# Designing a minibinder against big defensin

The target is big defensin from Tachypleus tridentatus.

Target sequence: NPLIPAIYIGATVGPSVWAYLVALVGAAAVTAANIRRASSDNHSCAGNRGWCRSKCFRHEYVDTYYSAVCGRYFCCRSR

Starting binder: SELEFFRSAMNFVLDTVREVVAQPKLSPKVKKKFLKKFRKALRKLRAELEKEGDPNDPDDRRMLSITNDAINLVNSSLAKVEAKLQ

All structures and binding outcomes here come from a model's predictions, and none has been measured experimentally.

## The first helix and the loop beyond it

What happens if the starting binder takes T16V and K25S? The prediction hardly moves, so the starting design remains the parent. In the binder's first helix, valine rests against target A28 and T31 just as threonine does, suggesting that the hydroxyl is dispensable. In the following loop, serine replaces lysine's hydrogen bond to the target backbone at S39 with one at A38.

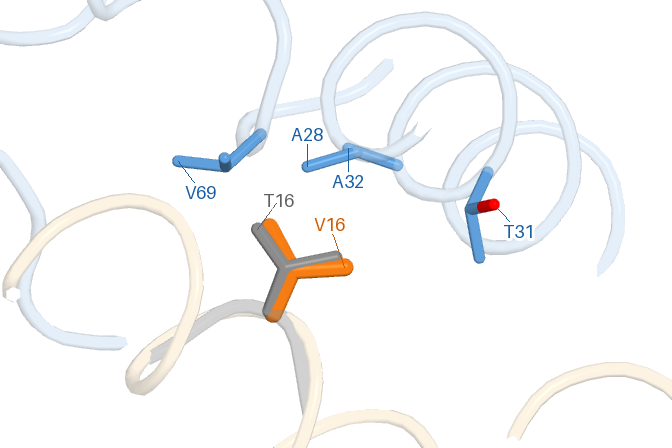
T16V beside target A28, T31, A32 and V69, with the old side chain in gray, the new one in orange and target residues in blue. The close-ups each come from a single predicted structure, whose polar contacts are dashed; the text counts only contacts that most of the models share.

How does K25S fare when paired with K84L? This mutant also draws level and is set aside. The pose shifts, and binder S25 now hydrogen-bonds to the target backbone at G71 and R72. Position 84, in the binder's third helix, has no steady partner as either lysine or leucine.

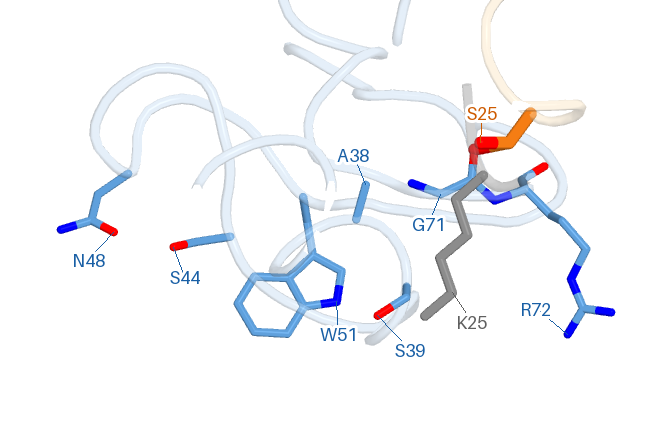
K25S with target A38, S39, S44, N48, W51, G71 and R72.

What about replacing two phenylalanines through F5E and F34I? The result is a predicted gain, and the mutant becomes the parent. In the first helix, F5 lies against target W18 and L21, whereas glutamate finds no steady contact. In the second helix, isoleucine only grazes target T31, which F34 meets more fully. These diminished contacts do not explain the gain, and neither edit can be credited alone.

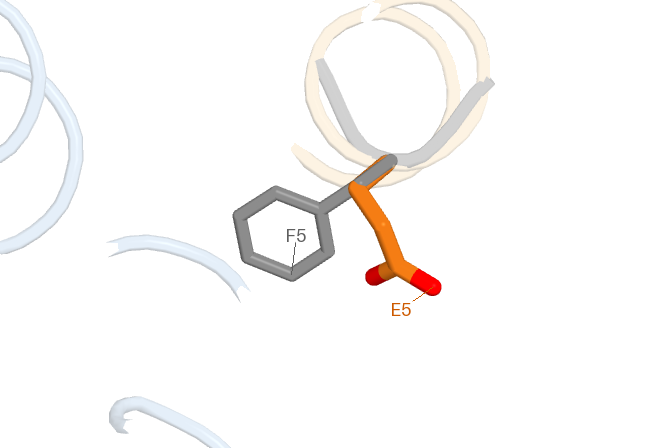
F5E on the binder, with no target residue near enough to be drawn.

Where do K25Y and M63L take this new parent? They leave it about where it stands, and neither is kept. Binder K25, which in this parent meets target W51 and R53, gives way to a tyrosine lying against target N42 and H43. In the third helix, leucine settles against target V13, which methionine only brushes. Position 25 keeps changing partners, so it seems an unlikely anchor for the binder.

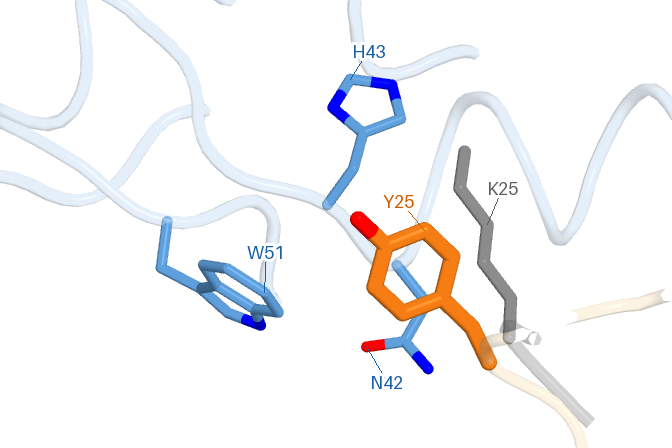
K25Y with target N42, H43 and W51.

What follows from shortening two polar side chains with E19D and Q23S? The mutant comes out behind in the prediction and is dropped. Binder E19, in the first helix, leans on target I35, while aspartate, in a shifted pose, meets target C45 and hydrogen-bonds to the backbone of A46 and G47. In the loop, serine exchanges glutamine's faint touch on target I35 for one on S39. The longer side chains may cover that hydrophobic isoleucine better, though their separate effects are unknown.

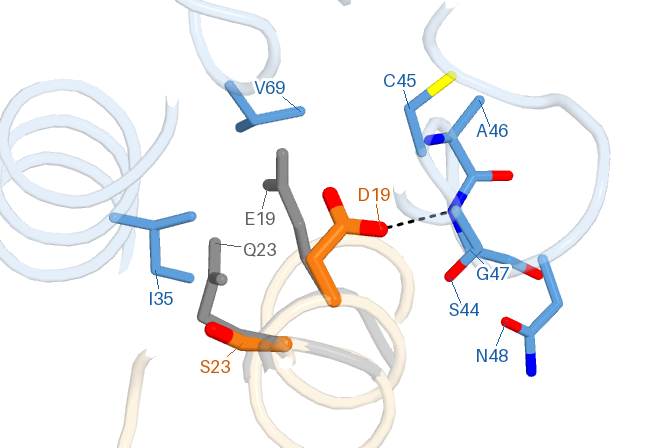
E19D and Q23S with target I35, V69 and the stretch from S44 to N48.

How does the parent respond to T16F and L26N? The predicted loss is large, and both edits are discarded. In the parent, T16 fits against target A28, T31 and A32, and loop residue L26 touches target F57. The mutant cannot be placed reliably on the target, so there are no new contacts to read. Since valine is tolerated at binder position 16, the ring may simply be too bulky, but making the loop leucine polar could also contribute.

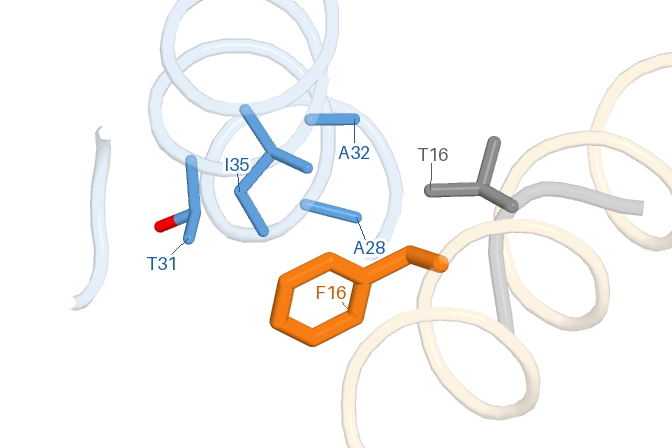
T16F with target A28, T31, A32 and I35.

## The helices facing target L21 and L24

What is the effect of adding aromatic rings with L42F and D60Y? This pair comes out ahead in the prediction and is carried forward. In the second helix, phenylalanine keeps leucine's contact with target L24 and offers it a broader hydrophobic surface. In the third, tyrosine touches target T12 more lightly than aspartate does. Elsewhere, binder M10 reaches target L21, and binder E2 adds a hydrogen bond to the backbone of target V13. The helices may sit more snugly, but either edit could be responsible.

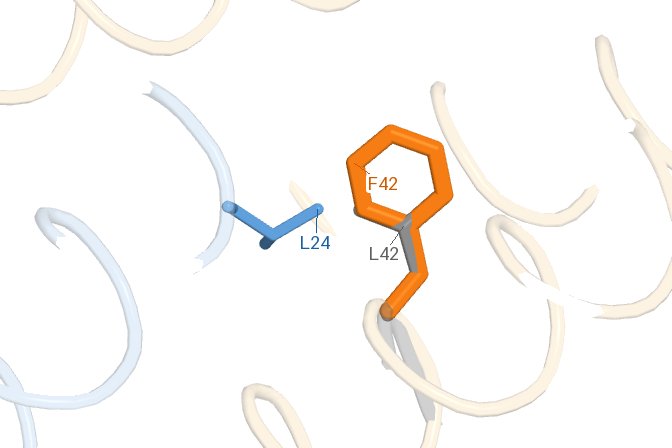
L42F beside target L24.

Do M10I and F12L, both in the first helix, change the picture? The prediction is much the same, and the parent stays. Isoleucine only skims target L21, where methionine makes fuller contact. Binder F12 covers target V25, A28 and A29, while leucine just reaches target V25 and N1. New contacts elsewhere, including binder F6 against target W18, may offset the thinner packing.

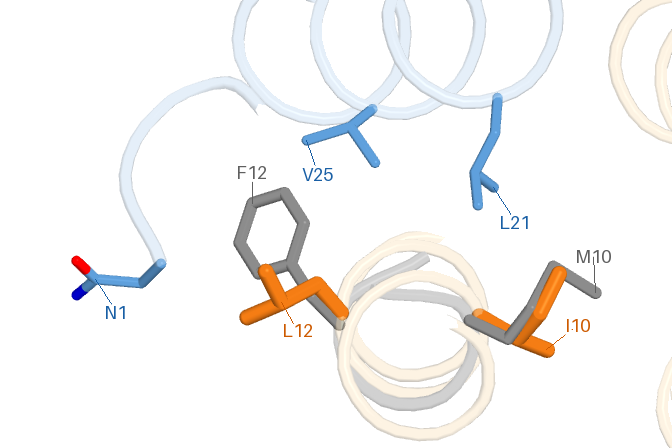
F12L and M10I with target N1, L21 and V25.

## The second helix and its neighbors

What comes of K33R together with the charge reversal K44E? There is no clear predicted change, so neither is adopted here. Both sit in the binder's second helix. Arginine reaches target V62 and F74, where lysine has no steady partner, and glutamate lies against target Y20 as K44 does. That aromatic ring appears to accept a neighbor of either charge.

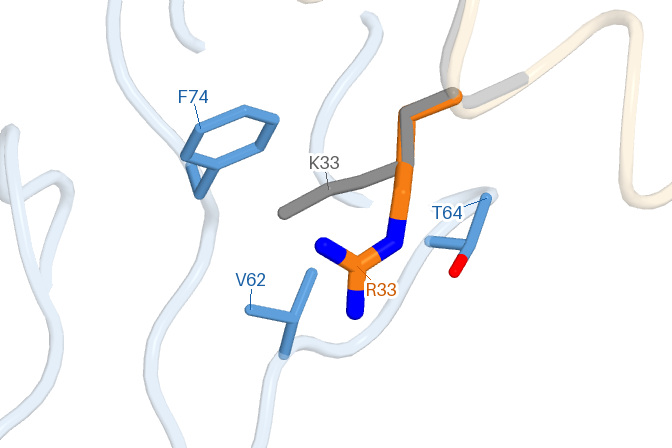
K33R with target V62, T64 and F74.

And if K33R comes with D69N instead? It is another tie, and the parent is retained. This time the arginine rests against target H59 and hydrogen-bonds to it, while position 69 in the binder's third helix has no steady contact before or after. An arginine that finds different partners in different mutants probably has no well-defined site.

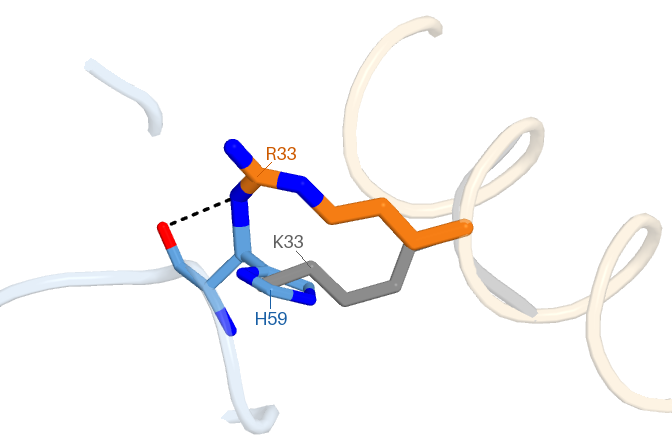
K33R beside target H59.

Which way do E2G and F38Y move the design? They probably bring a predicted loss, and they are not kept. Near the start of the first helix, E2 touches target W18 and hydrogen-bonds to target T12 and the backbone of T12 and V13. Glycine gives up those bonds, and the pose shifts. In the second helix, tyrosine keeps most of F38's packing and adds hydrogen bonds to target T31 and the backbone of A27 and A28. The missing glutamate therefore looks the likelier cause.

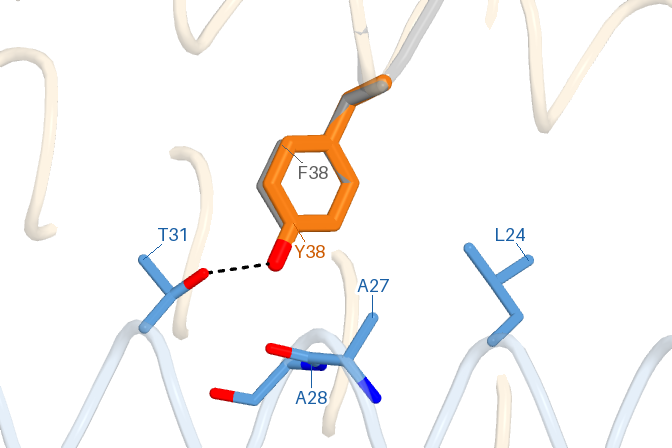
F38Y with target L24, A27, A28 and T31.

What if F38Y is combined with A41G? The mutant runs even with the parent, which stays in place. Tyrosine makes the same hydrogen bonds as in the previous mutant, while glycine, a turn along the helix, loosens alanine's contact with target L24. The tie strengthens the suspicion that E2G is costly, and it shows that extra hydrogen bonds need not yield a predicted gain.

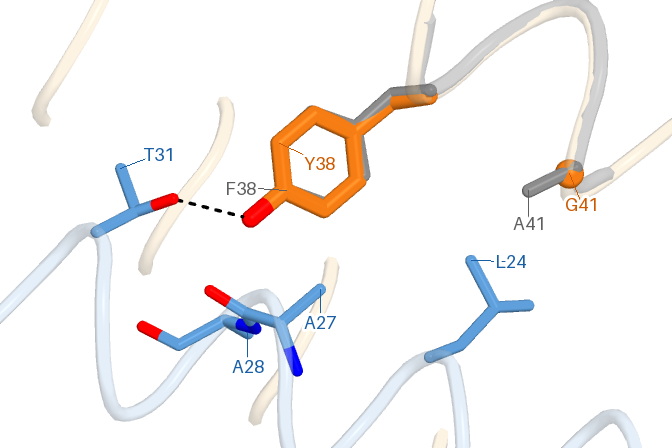
F38Y and A41G with target L24, A27, A28 and T31.

Suppose one side chain grows and another shrinks, as in A9I and L49A: what then? The prediction puts this mutant behind, and it is dropped. In the first helix, isoleucine meets target L21 as alanine does, but nearby binder F12 loses touch with target V25 and A29. In the second, alanine scarcely reaches target V17, which leucine covers. Crowding at the first site, a gap at the second, or both could account for the loss.

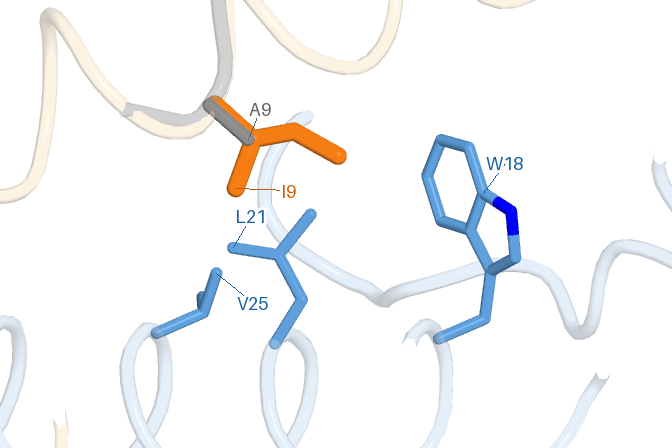
A9I with target W18, L21 and V25.

How do A41G and K44E behave together? They deliver a predicted gain, making this mutant the parent. Glycine again eases away from target L24, and glutamate keeps lysine's contact with target Y20. Further along the helix, binder L45 regains target Y20, and binder E52 hydrogen-bonds to target S16, hinting at a small resettling. Each edit has already appeared in a tied mutant with another partner, so the benefit may depend on the combination.

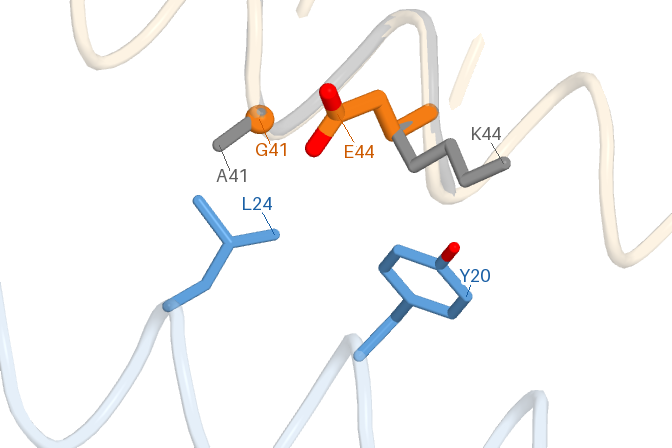
K44E and A41G with target Y20 and L24.

## The patch around target A28

What do F12Y and T16V do in the first helix? The prediction is essentially unchanged, and the parent stands. Tyrosine keeps phenylalanine's contacts with target V25 and A28 but not A29. Valine keeps threonine's contacts with target A28 and T31 but not A32. Both edits roughly preserve shape, which may matter more here than a hydroxyl group.

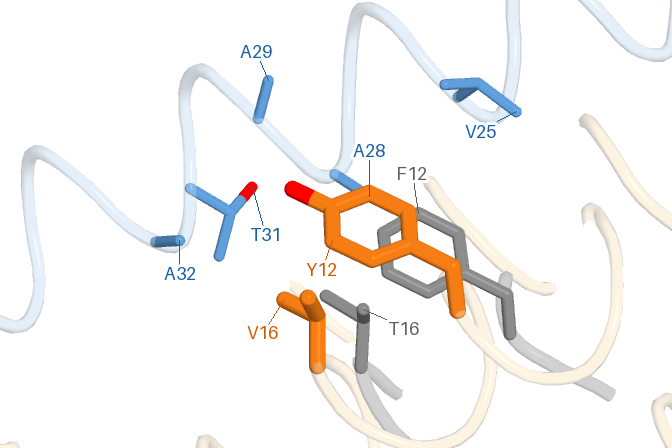
F12Y and T16V with target V25, A28, A29, T31 and A32.

## The whole interface

The best design carries F5E, F34I, A41G, L42F, K44E and D60Y. It comes out far ahead of the start in the prediction, with an interface modelled at moderate confidence.

Its sequence: SELEEFRSAMNFVLDTVREVVAQPKLSPKVKKKILKKFRKGFRELRAELEKEGDPNDPDYRRMLSITNDAINLVNSSLAKVEAKLQ

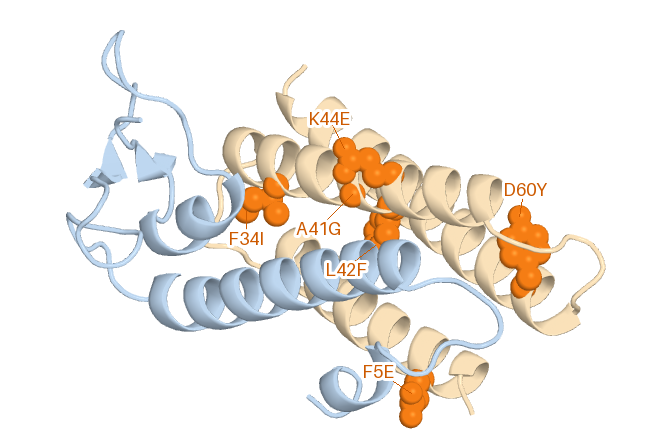
The final complex, with the target in pale blue, the binder in pale orange and side chains that differ from the start as orange spheres.

What does this target want from a binder? The predictions favor a hydrophobic face laid along its helical residues. Binder F6, A9 and M10 gather around target L21, while binder F12, V13, T16 and F38 surround target A28. Binder F42, L45 and L49 cover the target from V17 to L24. At binder position 16, a compact threonine or valine appears to suit.

Around that face, the predictions favor long polar side chains. Binder E2 hydrogen-bonds to the target loop from A11 to V13, and binder E48 and E52 to target S16. Binder positions 25 and 33 switch partners without evident benefit. The favorable edits come as pairs and are best kept that way: F5E with F34I, L42F with D60Y, and A41G with K44E.

The warnings also rest on paired edits. The predictions argue most strongly against a bulky ring at binder position 16 combined with a polar residue at 26. They also disfavor enlarging the binder's A9 while trimming L49, shortening its E19 and Q23 together, and probably removing the side chain of E2.